# Mutations in a Minibinder Against a Putative Pre-16S rRNA Nuclease

The target is a putative pre-16S rRNA nuclease from a Porticoccaceae bacterium, possibly one domain of the full protein. Enzymes of this family are thought to help trim the precursor of ribosomal RNA. The binder is an 88-residue minibinder that meets the target through three helices.

Target sequence: MPRDARCQALIGFDFGLKRIGVATANITAKIATPLIVLNAKNGVPDWRSVSRIIDEWSPDLLVIGLPLNMDDSDGELSGRAKKFARQLSARFNKRAVMVDERLSSHEATKFRPSGKLDDLAAAFILETWLNAPSSASNP

Starting binder sequence: MFEGLSEEEKREKALELLREKAERTAERLAEKYGSEKASVLREIAGLAYGSAARQLKAVPEENLEEFVRERAERIPETVERPFLYYLQ

The predicted pose of the binder on its target:
Amino acid sequence: MPRDARCQALIGFDFGLKRIGVATANITAKIATPLIVLNAKNGVPDWRSVSRIIDEWSPDLLVIGLPLNMDDSDGELSGRAKKFARQLSARFNKRAVMVDERLSSHEATKFRPSGKLDDLAAAFILETWLNAPSSASNP
Amino acid sequence: MFEGLSEEEKREKALELLREKAERTAERLAEKYGSEKASVLREIAGLAYGSAARQLKAVPEENLEEFVRERAERIPETVERPFLYYLQ
Repeated sequence: MPRDARCQALIGFDFGLKRIGVATANITAKIATPLIVLNAKNGVPDWRSVSRIIDEWSPDLLVIGLPLNMDDSDGELSGRAKKFARQLSARFNKRAVMVDERLSSHEATKFRPSGKLDDLAAAFILETWLNAPSSASNP
Repeated sequence: MFEGLSEEEKREKALELLREKAERTAERLAEKYGSEKASVLREIAGLAYGSAARQLKAVPEENLEEFVRERAERIPETVERPFLYYLQ
């Protein structure tokens, strides 16, 4: 595990009610890697599993996907994702930011992920932040 | 690439070009690795397209052409690298 004095690690989350995808990245290398998919009960993971990941990677920033409605309005899922991000920040004393996950409904239908690759989806969420950090919002 | 188009039309064209590249990449990789891999390759390509489409939102109009060219060049690696990771 990289532990140098200037380690700049990120953890990304693809929030979902049944599963939460997790990925890691090094901000300097700009490479995001899938890590694990956590089970969740109504959006609530086993916080001990999350704690172990946070302790192991010591991230400088947490990045959570924001599943807004296509008209930029909040929905129930986006509200849940924001709450999850706030819980992460409070529990682990880490800054959390949100990254927009939307696709147009036409394009999303054609390329719709099955959800089997939730940790890879989290890696792409991190890639979005790495390439456009100013586009992130606060939970 | 975008001559004569409004900003809205440029963004729609950019999405179309990136989507086509992701689709062709999945097809080419399925030919390379076997047709039984086509479903997972298409899924990964969809995630790669989605990431590019989300990033496109933050790109100013004057930079759209450069963004599309640069991202389209990287899509093949963006699909193949995670695919190889999941083969194990």

The site is mostly helical. Its greasy part is formed by the target's Phe111, Leu117, Leu120, Ala121 and Phe124. Around this lie charged and polar residues: Glu107 and Lys110 on one side, Glu127, Thr128 and Asn131 on another, and Asp100 and Arg102 at an edge. Pro34 and the Pro113-Ser114 loop complete the surface.

In the starting design, helix 2 lies across the middle of the site, with helices 1 and 3 flanking it. All structures and binding effects here are computed, not measured, and only experiments could confirm them; whether any of these designs really binds is unknown. Each design below carries one mutation and is compared with the parent, the best design so far.

## 1. Histidine in place of Tyr85

Tyr85 sits on helix 3 of the binder, where its ring rests against the target's Pro34 at the rim of the site.

The mutation is predicted to leave binding about as tight as before, and the parent is kept. His85 makes only slight contact with Pro34, while the binder's Gln55 gains a hydrogen bond to the target's Asn131. The likely reading is that the tyrosine's contact at this rim contributes little.

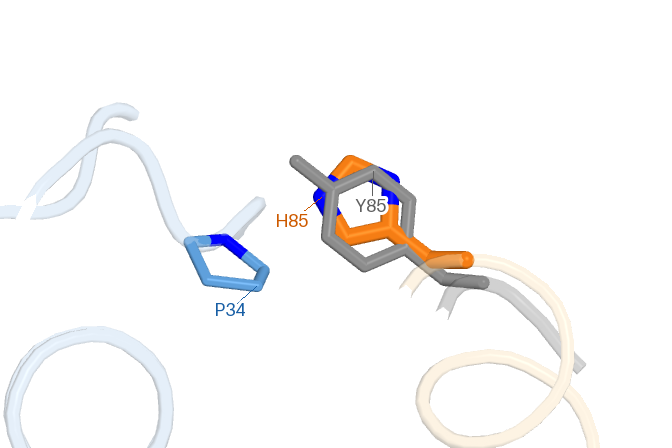
Histidine in place of the binder's Tyr85, beside the target's Pro34, with the old side chain gray, the new one orange and the target blue. These views use one predicted model apiece and draw its polar contacts as dashes; the text follows the consensus of the predictions, so the two can differ.

## 2. Phenylalanine in place of Tyr49

Tyr49, on helix 2, lies against the target's Glu107. Phenylalanine keeps the ring but removes the hydroxyl group.

Predicted binding is essentially unchanged, so the parent stays. Phe49 holds no lasting contact with the target. Its ring has no polar group to offer the charged Glu107, which may be why the contact fades, apparently at little cost.

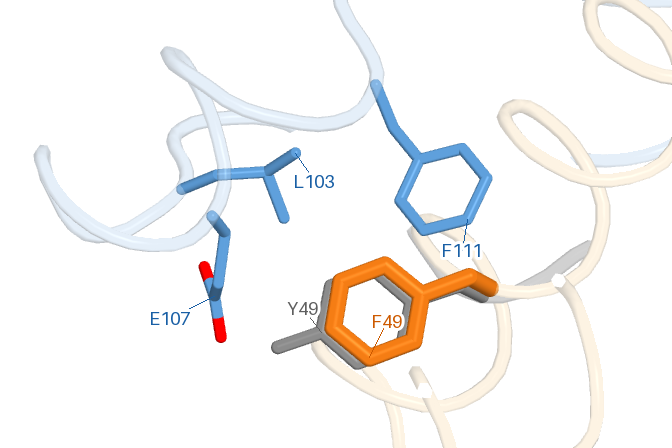
Phenylalanine in place of the binder's Tyr49, near the target's Leu103, Glu107 and Phe111.

## 3. Phenylalanine in place of Ile44

Ile44 is on helix 2 and packs against the target's Leu120, in the greasy part of the site.

This design is predicted to bind more weakly than the parent, which is retained. The modelling does not settle on a position for Phe44. Both side chains are hydrophobic, so size is the likelier problem: the larger ring may not fit the space that isoleucine fills.

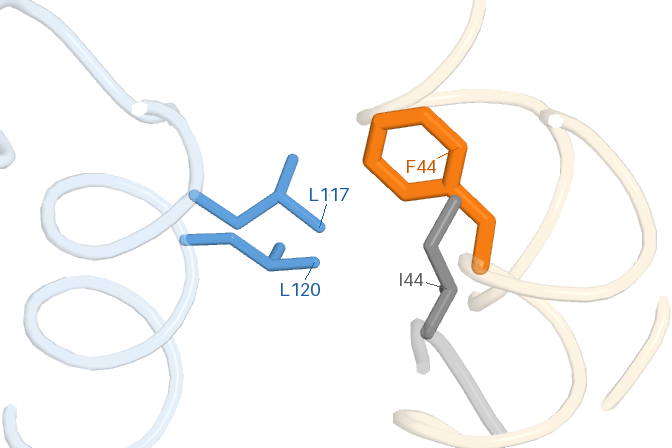
Phenylalanine in place of the binder's Ile44, near the target's Leu117 and Leu120.

## 4. Phenylalanine in place of Glu23

Glu23 projects from helix 1 and packs against the target's Phe111, with Lys110 nearby.

The design is predicted to bind about as tightly as the parent, which is not replaced. Phe23 also packs against Phe111. Any gain from setting one aromatic ring against another may be offset by losing a negative charge near the positive Lys110.

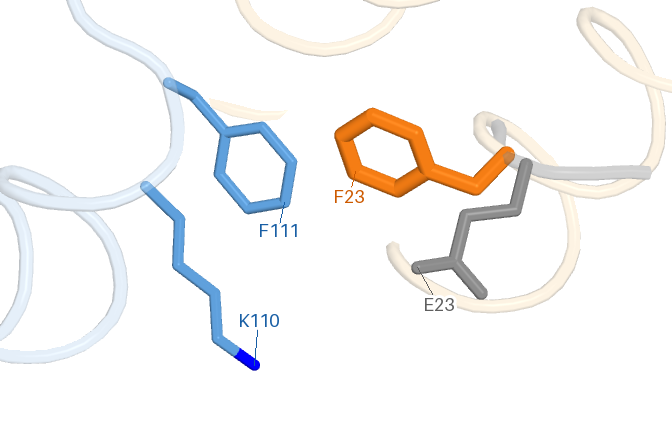
Phenylalanine in place of the binder's Glu23, near the target's Lys110 and Phe111.

## 5. Glutamate in place of Tyr49

The parent still has Tyr49 against the target's Glu107. Here that residue becomes a negatively charged one.

No real change in binding is predicted, and the parent stands. Glu49 has no lasting contact with the target, as might be expected of one negative charge facing another. Elsewhere, the binder's Arg54 gains a hydrogen bond to the backbone of Asp100, while Glu43 loses one to Ser114 and Thr78 loses its packing on Phe124. These shifts appear to balance out.

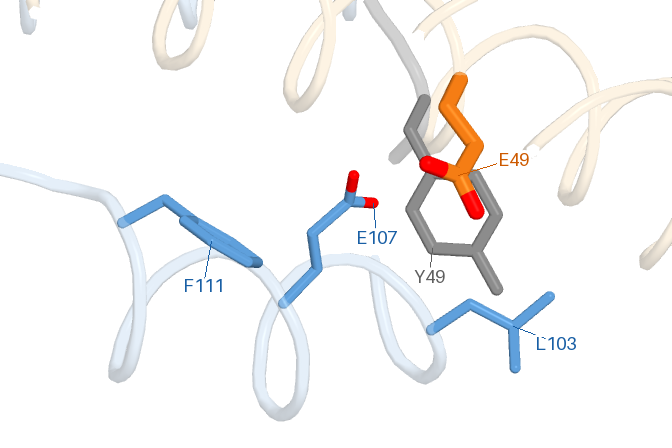
Glutamate in place of the binder's Tyr49, near the target's Leu103, Glu107 and Phe111.

## 6. Phenylalanine in place of Arg19

Arg19, on helix 1, packs against the target's Lys110 and Phe111. Its positive charge therefore sits close to another positive charge.

This design is predicted to bind far more tightly and becomes the new parent. Phe19 touches the same two residues without the like charge. Relief of that repulsion is the probable main reason. Two further contacts appear: Arg54 hydrogen-bonds to the backbone of Asp100, and Gln55 packs on Ala132.

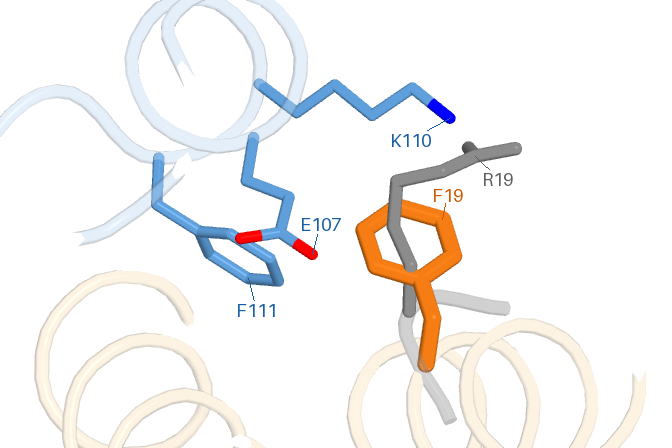
Phenylalanine in place of the binder's Arg19, near the target's Glu107, Lys110 and Phe111.

## 7. Glutamine in place of Thr78

Thr78 is on helix 3 and packs against the target's Phe124. Glutamine is longer and ends in an amide.

The mutation is predicted to make binding tighter, and it is carried forward alongside Phe19. Gln78 keeps the packing on Phe124 and adds a hydrogen bond to the target's Glu127, a plausible source of the gain. In addition, Ile44 now packs on Leu117, Arg54 bonds to the backbone of Arg102, and Arg71 bonds to Asn131.

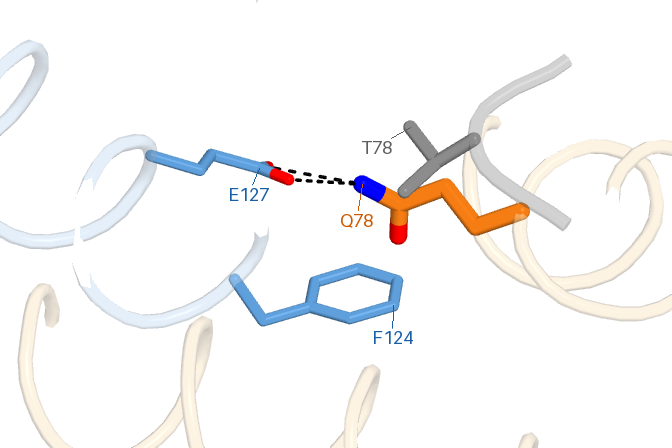
Glutamine in place of the binder's Thr78, near the target's Phe124 and Glu127.

## 8. Asparagine in place of Ser51

Ser51 lies on helix 2, packed on the target's Phe124. It hydrogen-bonds to the backbone of Phe124 and to Thr128.

Binding is predicted to be far weaker, so the parent is unchanged. Asn51 itself keeps all of those contacts. The losses lie elsewhere: Leu47 leaves Ala121, Tyr49 loses a hydrogen bond to Glu107, and Arg54 loses one to the backbone of Asp100. Asparagine's greater bulk may disturb the helix's fit, but the contacts do not fully explain so large a drop.

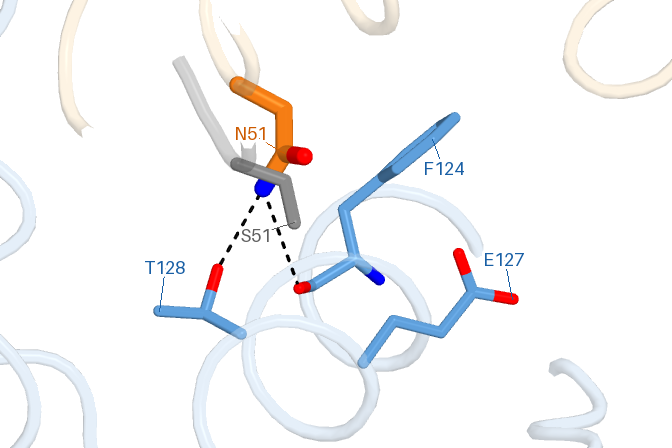
Asparagine in place of the binder's Ser51, near the target's Phe124, Glu127 and Thr128.

## 9. Phenylalanine in place of Arg54

Arg54, on helix 2, hydrogen-bonds to the backbone of the target's Asp100, Glu101 and Arg102, and packs on the first two.

The design is predicted to bind far more weakly and is not kept. Phe54 packs on Val99, Asp100, Thr128 and Ser135, but its side chain cannot form the hydrogen bonds that arginine made. Losing polar contacts at this polar edge is the likely cost. Nearby, Ser51 and Arg71 each lose a hydrogen bond to the target.

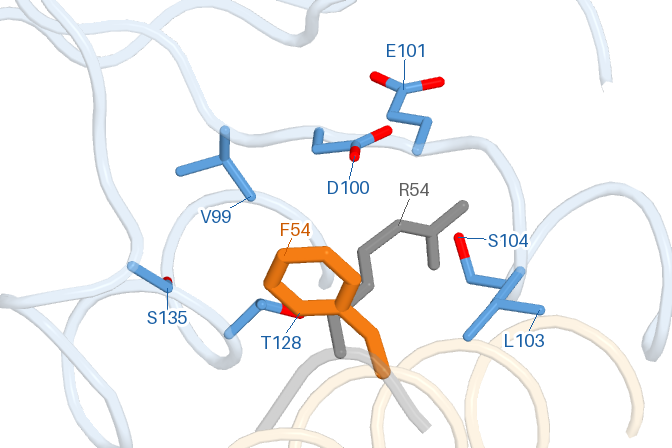
Phenylalanine in place of the binder's Arg54, near the target's Val99, Asp100, Glu101, Leu103, Ser104, Thr128 and Ser135.

## 10. Aspartate in place of Gly46

Gly46 is on helix 2, facing the target's Phe111 with only marginal contact. Glycine has no side chain, so aspartate adds both bulk and negative charge.

This design is predicted to bind far more weakly, leaving the parent in place. No reliable position emerges for Asp46. The likely trouble is a charged group pushed into a tight space beside an aromatic ring.

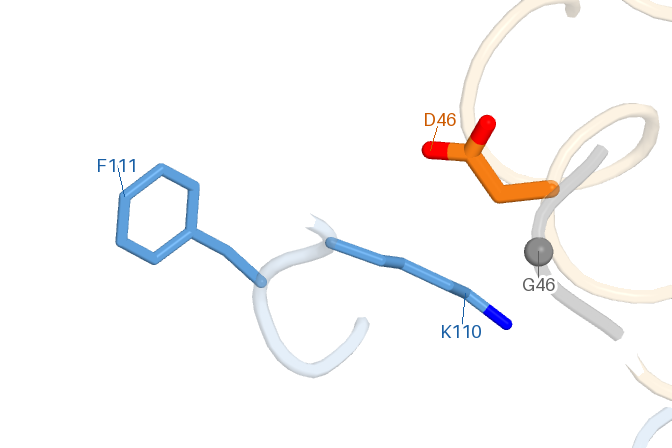
Aspartate in place of the binder's Gly46, near the target's Lys110 and Phe111.

## 11. Arginine in place of Gln55

Gln55, on helix 2, packs against the target's Thr128 and Asn131.

Predicted binding falls sharply, and the parent is retained. Arg55 has no dependable modelled position. Charge alone is a poor explanation, since the target's negative Glu127 is nearby; arginine's greater size may matter more, though without a clear position this remains uncertain.

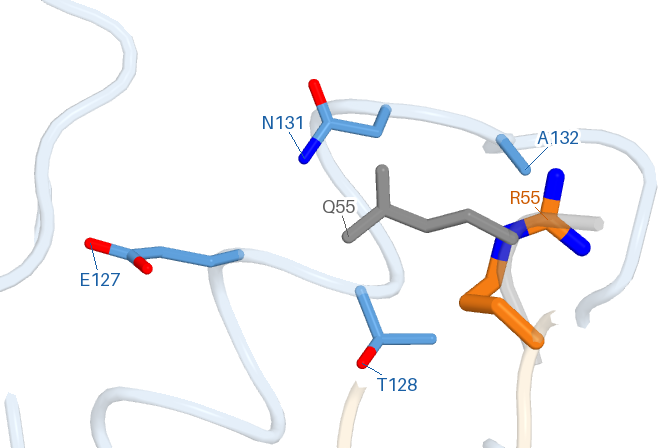
Arginine in place of the binder's Gln55, near the target's Glu127, Thr128, Asn131 and Ala132.

## 12. Glutamine in place of Arg42

Arg42 is on helix 2, at the margin of the interface, with only glancing contact with the target's Lys110 and Phe111.

The design is predicted to bind about as tightly as the parent, which stays. Gln42 grazes Phe111 alone, and Arg54 loses its hydrogen bond to the backbone of Arg102. A side chain that touches so little probably has little influence, whether charged or not.

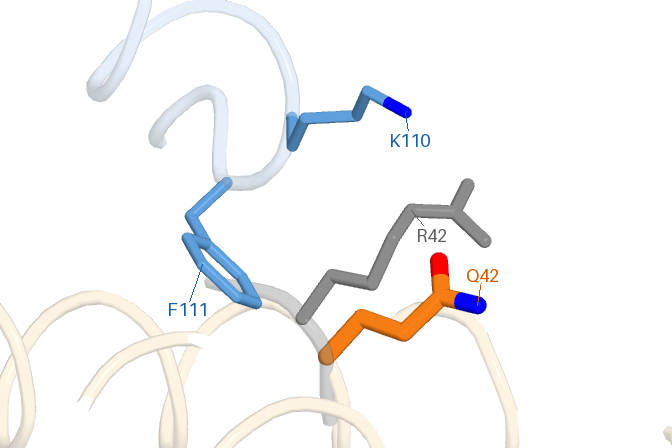
Glutamine in place of the binder's Arg42, near the target's Lys110 and Phe111.

## 13. Histidine in place of Gln78

Gln78, introduced in design 7, packs on the target's Phe124 and hydrogen-bonds to Glu127.

With histidine there, binding is predicted to be far weaker, and the parent keeps its glutamine. His78 only brushes Phe124 and Glu127, and the hydrogen bond is gone, a likely part of the cost. Tyr85 regains Pro34, but Phe19 leaves Phe111, and Tyr49 and Ser51 each lose a hydrogen bond.

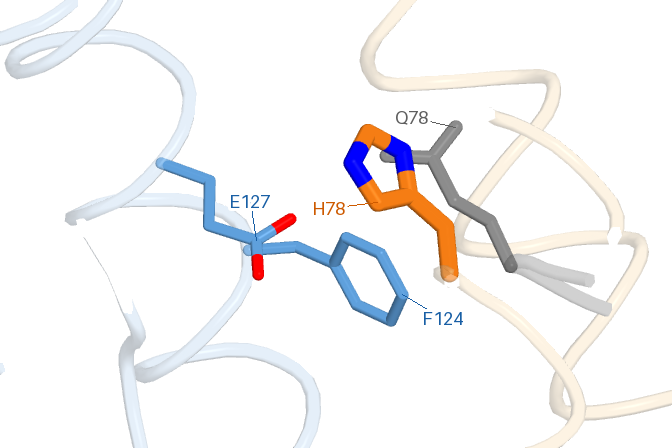
Histidine in place of the binder's Gln78, near the target's Phe124 and Glu127.

## 14. Glutamate in place of Gln55

Gln55 still packs on the target's Thr128 and Asn131. Glutamate is nearly the same size but carries a negative charge.

This design is predicted to bind far more weakly and is set aside. Glu55 keeps both contacts and even gains a hydrogen bond to Asn131. The likely penalty is its charge, which lies near the target's negative Glu127. Ser51, Arg54 and Arg71 also each lose a hydrogen bond to the target.

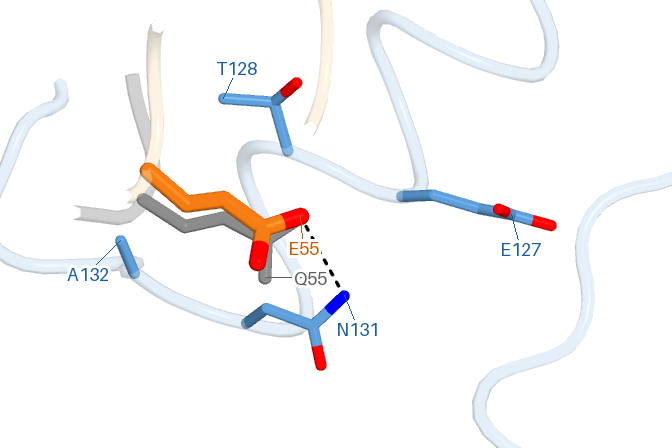
Glutamate in place of the binder's Gln55, near the target's Glu127, Thr128, Asn131 and Ala132.

## 15. Glutamine in place of Arg54

In the parent, Arg54 reaches the backbone of the target's Asp100, Glu101 and Arg102. Glutamine is shorter and uncharged but still polar.

The mutation is predicted to tighten binding, and this design becomes the parent. Gln54 packs on Asp100 and keeps the hydrogen bond to the backbone of Arg102. Arg71 exchanges its bond to Asn131 for a salt bridge with Glu127, which may help. Since Gln54 itself makes fewer contacts than arginine did, the gain is only partly explained.

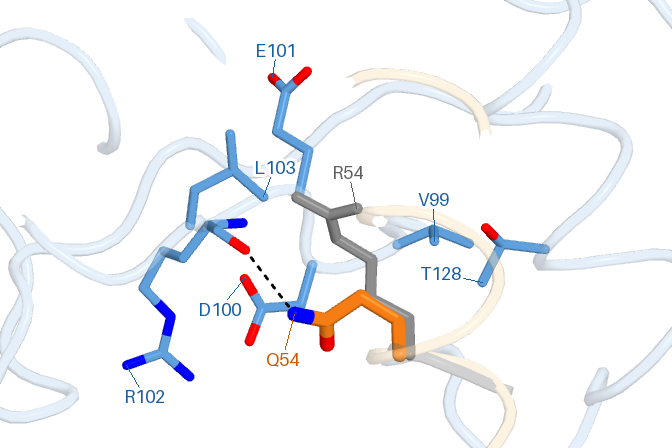
Glutamine in place of the binder's Arg54, near the target's Val99, Asp100, Glu101, Arg102, Leu103 and Thr128.

## 16. Tyrosine in place of Ala48

Ala48 is a small residue on helix 2, packed closely on the target's Phe124.

The design is predicted to bind more weakly, so alanine remains. Tyr48 still packs on Phe124, but Arg71 and Arg74 lose their salt bridges with Glu127, and Gln78 loses its packing on Phe124. The larger side chain probably crowds helix 3 away from its partners.

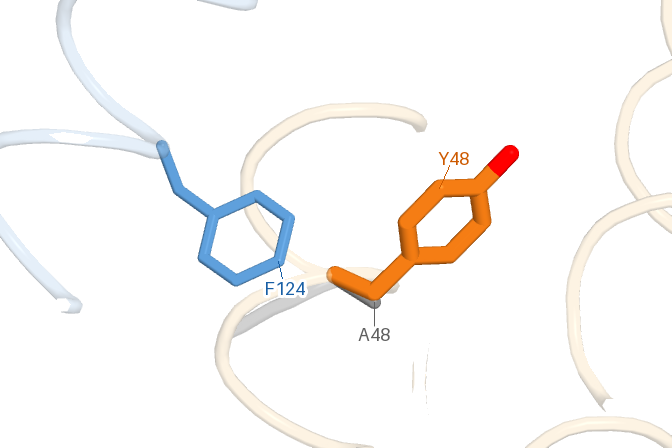
Tyrosine in place of the binder's Ala48, near the target's Phe124.

## 17. Glutamine in place of Phe19

Phe19, carried since design 6, packs on the target's Glu107, Lys110 and Phe111.

Binding is predicted to stay about the same, and the parent is kept. Gln19 has only faint contact with Glu107. Both side chains are uncharged, which suggests that the earlier gain came mainly from removing arginine's positive charge rather than from adding an aromatic ring.

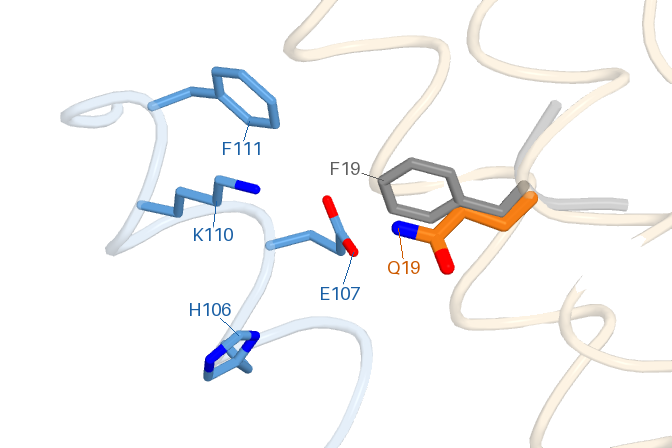
Glutamine in place of the binder's Phe19, near the target's His106, Glu107, Lys110 and Phe111.

## 18. Alanine in place of Leu47

Leu47 is central on helix 2, where it packs on the target's Leu120, Ala121 and Phe124.

The design is predicted to bind far more weakly, and leucine stays. The model gives no trustworthy placement for Ala47. Cutting the side chain short probably removes hydrophobic contact from the middle of the interface.

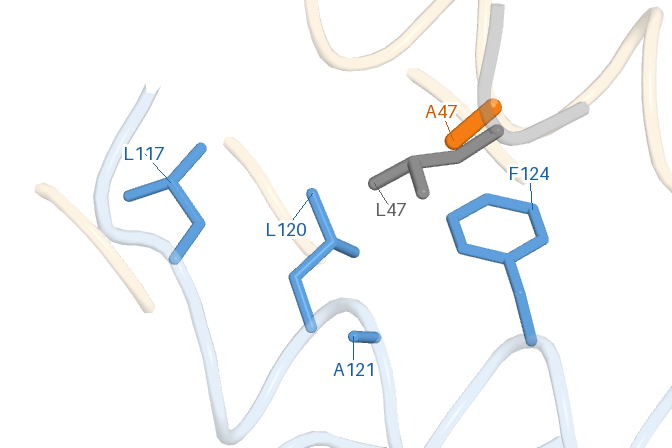
Alanine in place of the binder's Leu47, near the target's Leu117, Leu120, Ala121 and Phe124.

## 19. Histidine in place of Gln78, with Gln54 present

This mutation repeats that of design 13, now in a parent with glutamine at position 54. Gln78 again packs on the target's Phe124 and hydrogen-bonds to Glu127.

Binding is predicted to be weaker, and the parent is unchanged. His78 once more makes only slight contact with both residues, and Arg74 loses its salt bridge with Glu127. The loss of polar contacts with Glu127 is the likely reason, as before.

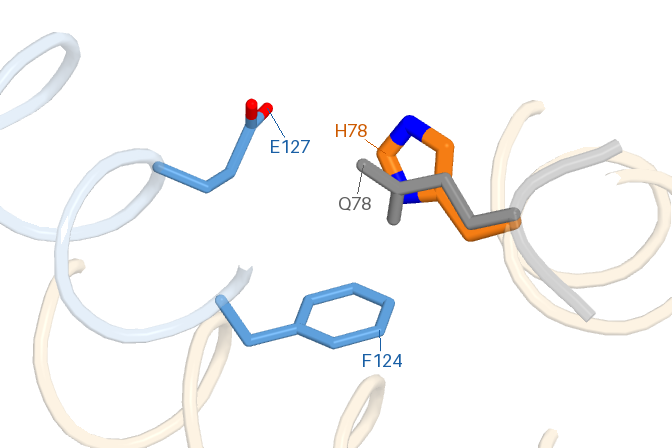
Histidine in place of the binder's Gln78, near the target's Phe124 and Glu127, in the parent carrying Gln54.

## The best design

The best design overall is design 15, which combines Phe19, Gln78 and Gln54. It is predicted to bind far more tightly than the starting design, and its modelled interface is confident.

Final binder sequence: MFEGLSEEEKREKALELLFEKAERTAERLAEKYGSEKASVLREIAGLAYGSAAQQLKAVPEENLEEFVRERAERIPEQVERPFLYYLQ

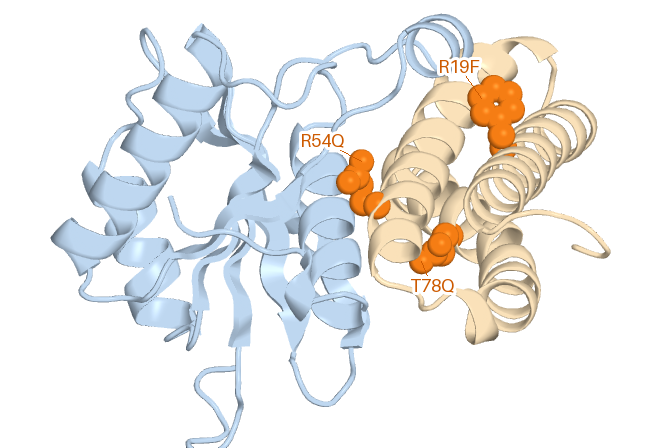
The whole final complex, with the target pale blue, the binder pale orange, and the side chains that differ from the start shown as orange spheres.

## What this target wants from a binder

The predictions favor a closely fitted helix 2 over the target's greasy patch. Position 47 needs a leucine-sized hydrophobic residue to cover Leu120, Ala121 and Phe124. Isoleucine suits position 44 better than phenylalanine, and alanine suits position 48 better than tyrosine. Position 46 favors glycine over aspartate, and position 51 favors serine over asparagine, though the contacts leave that last preference partly unexplained.

Around the target's Glu127, neutral polar side chains do well. Position 78 favors glutamine over both threonine and histidine. Position 55 also favors glutamine: glutamate and arginine are both predicted to be costly there. Salt bridges from Arg71 and Arg74 to Glu127 accompany the best design, but neither arginine was itself varied.

At the edge near Asp100 and Arg102, position 54 needs a polar side chain that can bond to the target's backbone. Glutamine is favored over arginine, and phenylalanine is strongly disfavored.

Near Lys110, the main thing to avoid at position 19 is a positive charge; phenylalanine and glutamine are predicted to serve about equally well. Positions 23, 42, 49 and 85 tolerate the replacements tried, so they offer less to gain from those changes. Glu43, Lys57 and Tyr86 make polar contacts with the target in the final model, but they were never varied, so their importance remains open.